Biochemist: A valine ends the target's chain and lies within the binding site. The target is large ribosomal subunit protein uL23 from Nitrososphaeria, and the binder is an antibody Fv.

Target: MSKEIDDNIHSIILRPYITEKTFNLIEKENKLTFIVADSASKKDVSEAIKTMYEGNVKEVNIFRTIQGKKAIIRFVKDDEARQLATRLGLV

Starting design: VH: QVQLVQSGAEVKKPGSSVKVSCKASGGSFDDSIIIWVRQAPGQGLEWMGRIPPKWGEQNYAQKFQGRVTITADKSTTTAYMELSSLRSEDTAVYYCARSDLNSIGGGLQDWGQGTLVTVSS VL: DIQMTQSPSTLSASVGDRVTITCRASQSIFFALAWYQQKPGKAPKLLIYKASNLESGVPSRFSGSGSGTEFTLTISSLQPDDFATYYCQQNFQVPFTFGQGTKLEIK

Co-folded model of the target and the binder:
């Protein structure tokens, strides 16, 4: 049961979304941006980040674009977004 | 600004391992990402992997996964790259380089002098 | 892995010439591109980061442009010191791959 819930959570976060603007969010606002499942809620994203990456989520903003549903995640601890980006092999 | 000094050239037999050191001075080691790049004779640059000493979370190129180990010792401000199961194709100059952990999208600002590793029977 | 392709592989030019080296990424890397200069027997030297930012101490005759998948390095008036091999590198996603290099030779 908990393994199936964990598998569903792992299907929420699809891939990092990196542009010039979202690079700046990592450094200046402690935020990391992802493409997420079309069905994902703020709660789903927050729990997925906490489960998958052990991240301390402060805030989640979700919006739709032509590229899909995007989530901007603000972290609690300073430099946490940068550390996660580094772990994910980005920038 | 930051100086990177590497260990000396080595001659190795196939099947053995090599461990190259990279000592940093003149800057903050915790504000660094240490990168390893190699260059075979007459060839281009090949990215091998990196380590941010502050967090210790390595990334390796898949080509080297399972053969390379990158570590850092904060007390000596020294990074290490170990390559195992050496083959003649691993003959190259091995560079360490540094980027600034706090400068997103920055390049490799500082480079070591290179370490020639020759693999021959 | 993101592949970086430079063109040309070899470029012959004279002192005073304007030269342009092109780098193409196999997928968008946005602005995450660096350029390096390497002379024989020496470590590479950073010239440009974030596609267009000139590294401190690099002469202003060097410039970079581009975004997405197409990038250029331009030397506006070639000097004798500029004969070297040039590499682009993407630093968007590991492994941070290099182009195969462009050797700039004196004509």
């Amino acid at each position: 049961m908990s393994k199936e819930i964990d598998d569903n959570i792992h299907s929420i976060i699809l891939r990092p979304y990196i542009t010039e603007k979202t690079f700046n969010l990592i450094e200046k606002e402690n935020k990391l941006t992802f493409i997420v499942a079309d069905s994902a809620s703020k709660k789903d994203v927050s729990e997925a980040i906490k489960t998958m990456y052990e991240g301390n989520v402060k805030e989640v903003n979700i919006f739709r674009t032509i590229q899909g549903k995007k989530a901007i995640i603000r972290f609690v601890k300073d430099d946490e977004a940068r550390q996660l980006a580094t772990r994910l092999g980005l920038v | 600004q930051v100086q990177l000094v590497q260990s000396g050239a080595e001659v190795k037999k196939p099947g053995s391992s090599v461990k190259v050191s990279c000592k940093a001075s003149g800057g903050s080691f915790d504000d660094s990402i240490i990168i390893w790049v190699r260059q075979a004779p007459g060839q281009g640059l090949e990215w091998m992997g990196r380590i941010p000493p502050k967090w210790g979370e390595q990334n390796y190129a898949q080509k080297f996964q399972g053969r390379v180990t990158i570590t850092a010792d904060k007390s000596t401000t020294t990074a290490y790259m170990e390559l195992s199961s050496l083959r003649s194709e691993d003959t190259a100059v091995y560079y360490c380089a540094r980027s600034d952990l706090n400068s997103i999208g920055g390049g490799l600002q500082d480079w070591g002098q290179g370490t020639l590793v020759t693999v021959s029977s | 892995d993101i592949q970086m392709t430079q063109s040309p592989s070899t470029l012959s030019a004279s002192v005073g010439d304007r030269v342009t080296i092109t780098c193409r990424a196999s997928q968008s890397i946005f602005f995450a591109l660096a350029w390096y200069q390497q002379k024989p027997g020496k470590a590479p030297k950073l010239l440009i980061y974030k596609a267009s930012n000139l590294e401190s101490g690099v002469p202003s005759r060097f410039s970079g442009s581009g975004s997405g998948t197409e990038f250029t390095l331009t030397i506006s008036s070639l000097q004798p010191d500029d004969f070297a091999t040039y590499y682009c590198q993407q630093n968007f996603q590991v492994p941070f791959t290099f182009g195969q290099g462009t050797k700039l030779e004196i004509k």

How do we judge substitutions?

Structural biologist: Every structure and effect comes from comparing computed models, with nothing measured. H: and L: mark the antibody's heavy and light chains, numbered sequentially along each, while target residues have no prefix.

Biochemist: True or false: H:Ile104Leu would boost affinity.

Structural biologist: False; predicted affinity goes down. At this CDR-H3 position, either residue lies against Phe23, Ile26, Glu27, Arg82 and the terminal Val91. Elsewhere, though, CDR-H2 loses contacts, including the H:Lys54 salt bridge to Asp79. The different branching may seat the antibody less well.

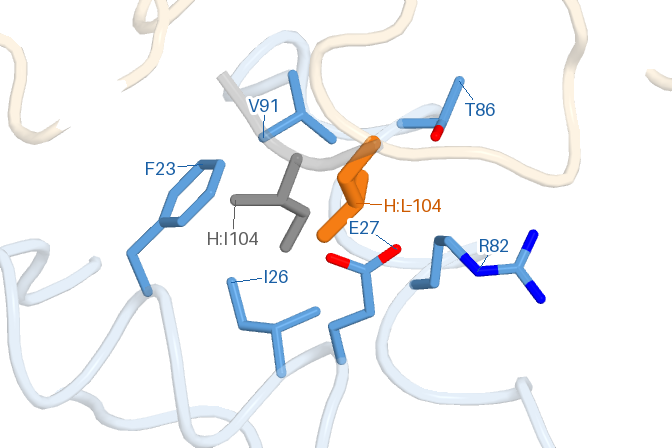
H:Ile104Leu near Phe23, Ile26 and Val91, with the old side chain gray, the new one orange and target residues blue. These views use one predicted model apiece and draw its polar contacts as dashes; a bond that most other predictions lack is treated as absent in the text.

Biochemist: Which way do L:Phe92Leu and L:Gln93Ile together shift affinity?

Structural biologist: Upward, by prediction, giving a new best design so far. In CDR-L3, L:Leu92 keeps the Ile18 contact and the backbone hydrogen bond to Val91. L:Ile93, like the glutamine, only grazes Gly89 and Leu90. The contacts don't explain the gain or show which substitution supplies it.

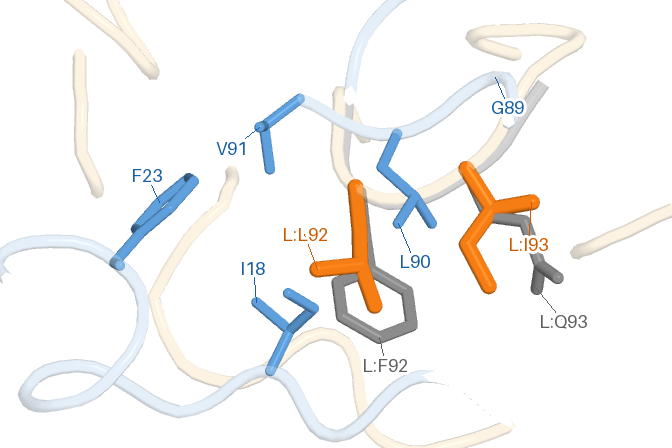
L:Phe92Leu and L:Gln93Ile beside Ile18, Gly89, Leu90 and Val91.

Biochemist: Would H:Arg50Gln, H:Asn102Arg, H:Ile104Lys and L:Phe31Tyr make binding worse or better?

Structural biologist: Worse, in the model, and the pose shifts. H:Arg50's hydrogen bonds to the backbone of Thr86, Leu90 and Val91 give way to one with Gly89. H:Arg102 meets Pro16 and Leu90 instead of bonding to Arg82, H:Lys104 finds no stable partner, and position L:31 leaves Glu20 and Phe23 for His10, Ile13 and Met52. No single cause stands out.

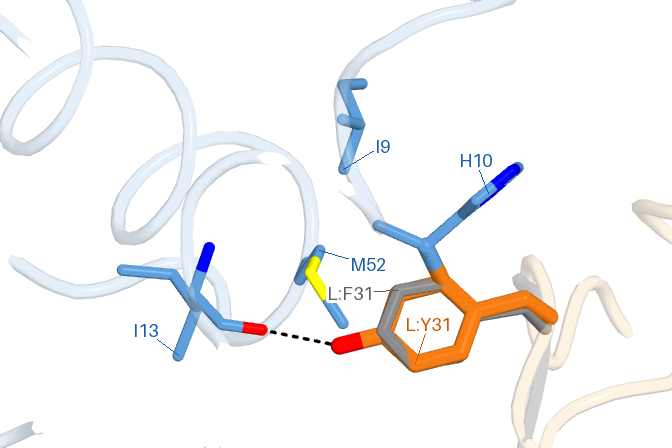
L:Phe31Tyr near His10, Ile13 and Met52, with the old binder laid onto the new pose.

Biochemist: Would H:Ile104Arg alone hurt binding?

Structural biologist: Yes, it's predicted to hurt. Arginine holds none of isoleucine's contacts, even with Glu27 available as a partner. I infer that this largely hydrophobic patch, bordered by Arg82, disfavors a long, positively charged side chain.

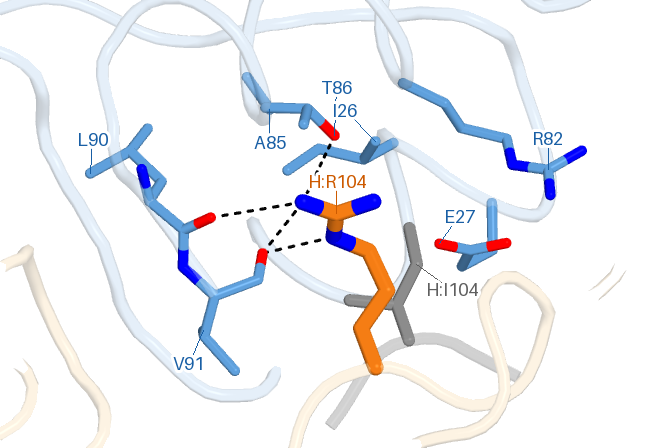
H:Ile104Arg with Ile26, Glu27, Arg82 and Val91.

Biochemist: Quick check on H:Gly105Asp: gain, loss or wash?

Structural biologist: A large predicted loss. The glycine in CDR-H3 just brushes Phe23, and with aspartate the model cannot place the antibody reliably. Burying a carboxylate beside an aromatic ring could be costly, but there are no trustworthy new contacts to confirm that.

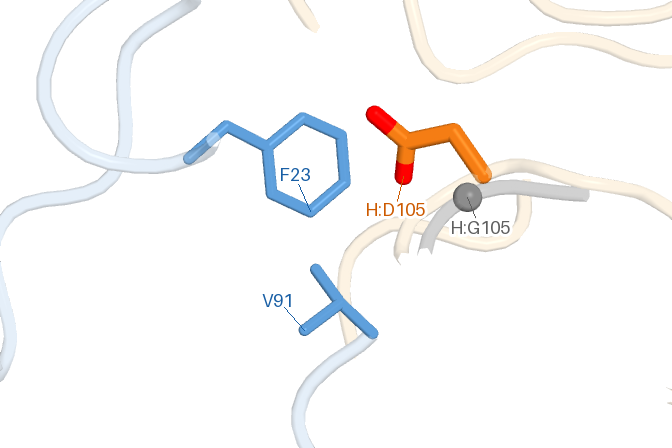
H:Gly105Asp near Phe23 and Val91, with the variant laid onto the earlier design's pose.

Biochemist: True or false: H:Pro52Ile, H:Ser103Leu, L:Asn91Phe and L:Val94Asp would raise affinity.

Structural biologist: False; modelled affinity falls. H:Ile52 adds Arg87 to proline's Thr86 contact, positions H:103 and L:91 stay peripheral, and L:Asp94 keeps the backbone bond to Gly89. Some packing appears elsewhere, but H:Arg50 releases Leu90 and Val91, and the Asp79 salt bridge breaks. This round can't separate the four effects.

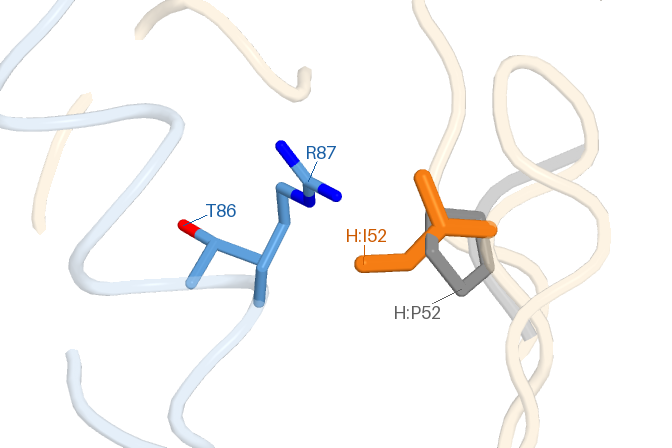
H:Pro52Ile beside Thr86 and Arg87, with the old binder laid onto the new pose.

Biochemist: In which direction does H:Gly105Phe move affinity?

Structural biologist: Neither; it is likely about unchanged, and we keep glycine. The ring rests on Phe23 and Val91, but neighboring H:Ile104 loses Ile26, perhaps an even trade. Since bulk is tolerated, aspartate's problem is more plausibly charge than size.

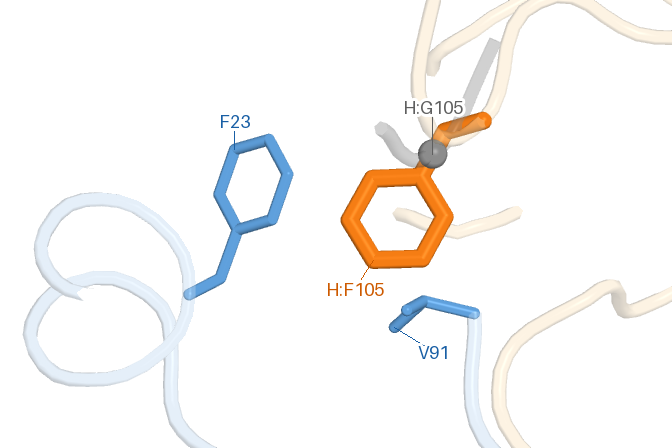
H:Gly105Phe with Phe23 and Val91.

Biochemist: Hypothetically, is binding worse or better with H:Trp55Phe and L:Phe31Lys?

Structural biologist: Worse, by prediction. In CDR-H2, tryptophan covers Arg82, Gln83 and Thr86, whereas phenylalanine reaches Asp79 and Gln83. In CDR-L1, lysine gives up Phe23 and scarcely meets Glu20, despite their opposite charges. H:Lys54's salt bridge also goes. Reduced packing at either position could be responsible.

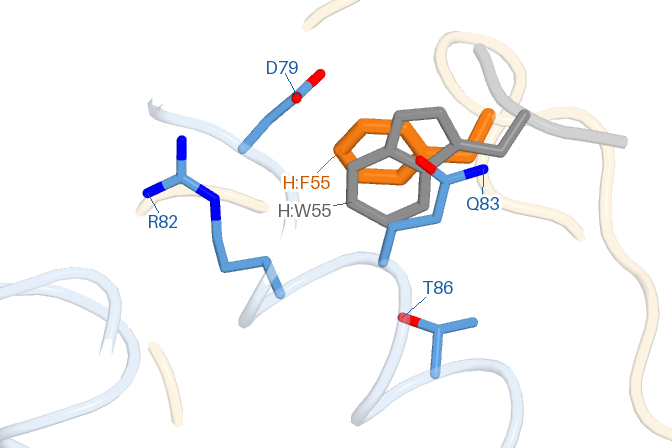
H:Trp55Phe with Asp79, Arg82, Gln83 and Thr86.

Biochemist: Would H:Glu57Gly with L:Phe31Leu hurt?

Structural biologist: Yes, it's predicted to hurt badly, and no dependable pose emerges. Glycine removes a side chain that hydrogen-bonds to Gln83 and lies against Arg87, while leucine replaces the ring on Glu20 and Phe23. Disturbing both ends of the interface may be too much.

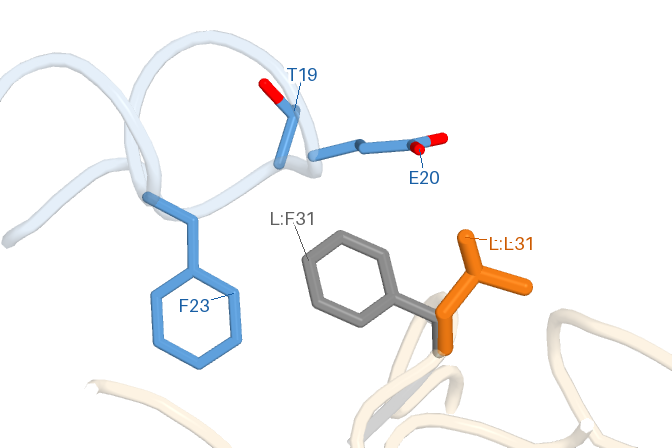
L:Phe31Leu near Thr19, Glu20 and Phe23, with the variant laid onto the earlier design's pose.

Biochemist: Gain, loss or wash for H:Asn59Thr, H:Ser103Ala, L:Leu92Ile and L:Ile93Val?

Structural biologist: A computed loss. Position H:59 remains marginal, and H:Ala103 drops a faint Glu27 contact. L:Ile92 preserves leucine's interactions, while L:Val93 settles against Leu90. Such small differences don't account for the decline.

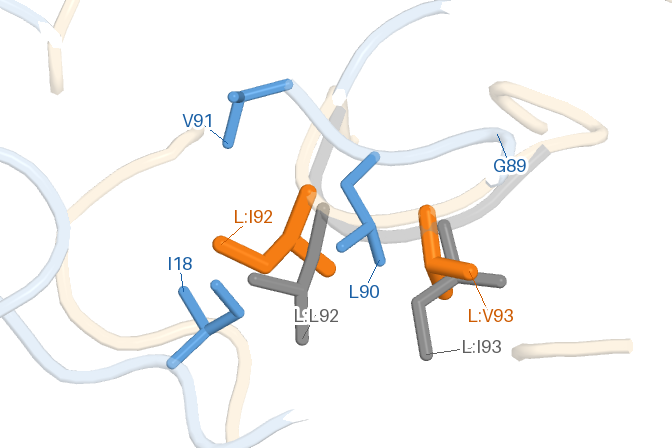
L:Leu92Ile and L:Ile93Val beside Ile18, Gly89, Leu90 and Val91.

Biochemist: True or false: L:Phe30Ile would improve affinity.

Structural biologist: True; predicted affinity rises, and this becomes the best design so far. The smaller CDR-L1 residue keeps Thr19 and lets go of Ile18, while L:Lys50 in CDR-L2 now reaches Phe23. Removing bulk may let the light chain settle closer to that helix.

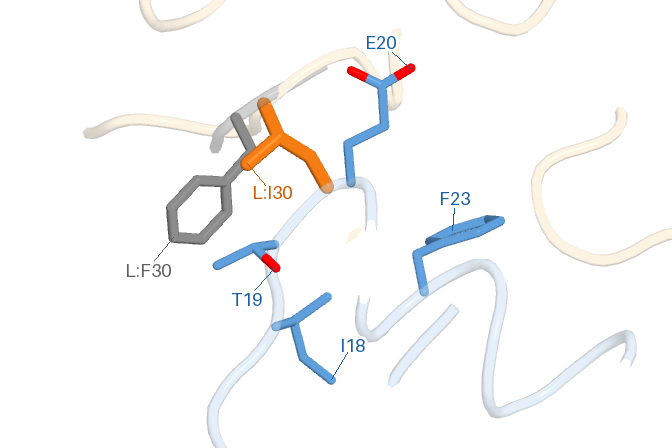
L:Phe30Ile with Ile18, Thr19, Glu20 and Phe23.

Biochemist: Which way does H:Trp55Phe shift affinity on its own?

Structural biologist: Downward, in the prediction. Tryptophan here spans Asp79, Arg82, Gln83 and Thr86, but phenylalanine retains only Gln83, and H:Glu57 loses its hydrogen bond to that residue. With these neighbors, the smaller ring apparently leaves too much helix uncovered.

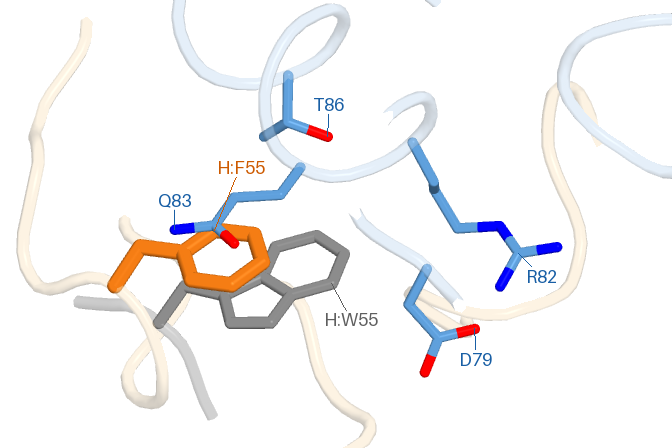
H:Trp55Phe with Asp79, Arg82, Gln83 and Thr86.

Biochemist: Would H:Leu101Ile make the antibody a worse or better binder?

Structural biologist: Neither, as modelled, so it isn't adopted. Leucine only skims Arg82, whereas isoleucine sits on Gln83 and makes a backbone hydrogen bond to Thr86. H:Ile33 gains Thr86 and H:Lys54 bonds to Gln83, but H:Pro52 loses Thr86, and H:Arg50 trades the backbone of Leu90 and Val91 for that of Arg87. The exchanges seem to cancel.

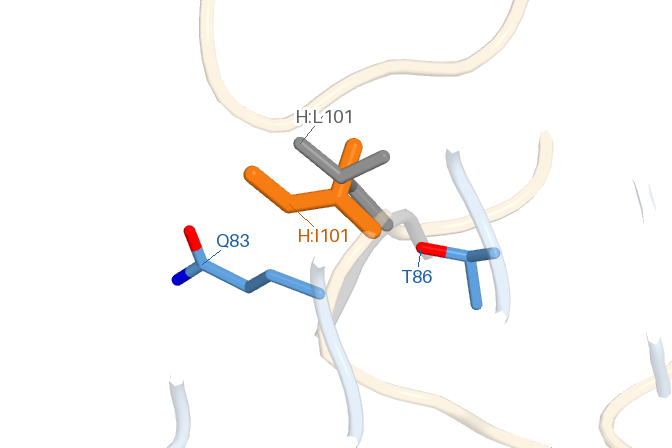
H:Leu101Ile beside Gln83 and Thr86, with the old binder laid onto the new pose.

Biochemist: Would H:Trp55Leu with L:Ile30Trp hurt binding?

Structural biologist: Yes, it's expected to. H:Leu55 keeps Gln83 and Thr86 and adds Arg87, but abandons Asp79 and Arg82. L:Trp30 keeps Thr19 and adds packing and a hydrogen bond to Ile18's backbone. Those gains may not repay the polar links lost from H:Arg50, H:Lys54 and H:Glu57.

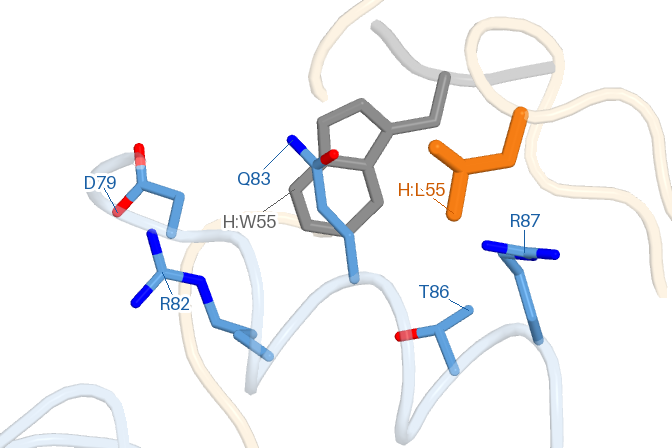
H:Trp55Leu with Asp79, Arg82, Gln83, Thr86 and Arg87.

Biochemist: And H:Pro52Ile, H:Trp55Phe, H:Leu101Ile and L:Ala32Leu: gain, loss or wash?

Structural biologist: A predicted gain, and all four are kept. H:Ile52 adds Arg87 to its Thr86 contact, H:Phe55 moves onto Arg87, and H:Ile101 covers Gln83 and Thr86, which tryptophan vacates. L:Leu32 reaches Phe23 and Val91, where alanine had no lasting contact. The Asp79 salt bridge and H:Arg50's bonds to Leu90 and Val91 go, while H:Lys54 bonds to Gln83. The isoleucines may compensate for the smaller ring, or L:Leu32 may carry the gain; nothing isolates either.

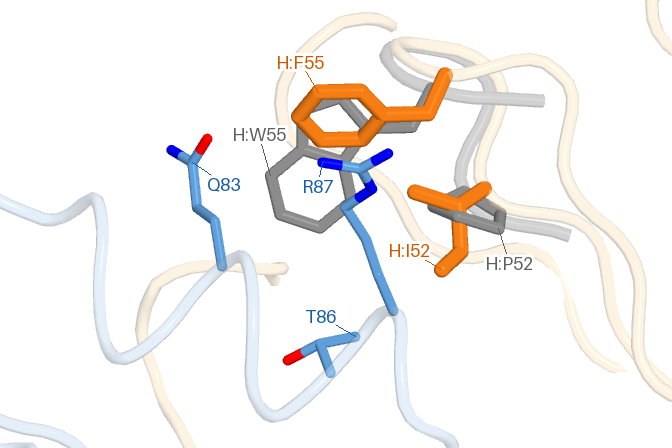
H:Trp55Phe and H:Pro52Ile near Gln83, Thr86 and Arg87, with the old binder laid onto the new pose.

Biochemist: Which design is best overall?

Structural biologist: That one, which also carries L:Phe92Leu, L:Gln93Ile and L:Phe30Ile. It is predicted to bind far better than the starting design, with a confidently modelled interface.

Final design: VH: QVQLVQSGAEVKKPGSSVKVSCKASGGSFDDSIIIWVRQAPGQGLEWMGRIIPKFGEQNYAQKFQGRVTITADKSTTTAYMELSSLRSEDTAVYYCARSDINSIGGGLQDWGQGTLVTVSS VL: DIQMTQSPSTLSASVGDRVTITCRASQSIIFLLAWYQQKPGKAPKLLIYKASNLESGVPSRFSGSGSGTEFTLTISSLQPDDFATYYCQQNLIVPFTFGQGTKLEIK

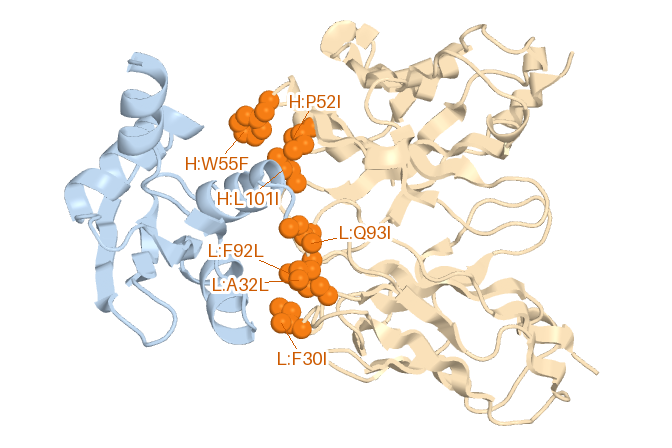
The final complex, with the target pale blue, the binder pale orange and side chains that differ from the start as orange spheres.

Biochemist: So what does this target want from a binder?

Structural biologist: The predictions favor hydrophobic cover over Phe23 and Val91, with isoleucine at H:104 and, in the best design, phenylalanine at L:31 and leucine at L:32. Beside Ile18 and Thr19, they favor aliphatic residues at L:30 and L:92, accompanied by L:Ile93. The backbones of L:92 and L:94 pair with those of Val91 and Gly89.

The helix bearing Gln83, Thr86 and Arg87 appears to want broad packing, from H:Trp55 or from H:Ile52, H:Phe55 and H:Ile101 together. Polar partners complete the best model: H:Arg50 for Thr86's backbone, H:Lys54 for Gln83, H:Asn102 for Arg82 and Gln83, and salt bridges from H:Glu57 to Arg87 and L:Lys50 to Glu27.

The models argue against positive charge or even leucine at H:104, aspartate at H:105, and shrinking H:Trp55 by itself. Replacing H:Arg50, H:Glu57 or L:Phe31 also looks risky, though those changes appear only in combinations.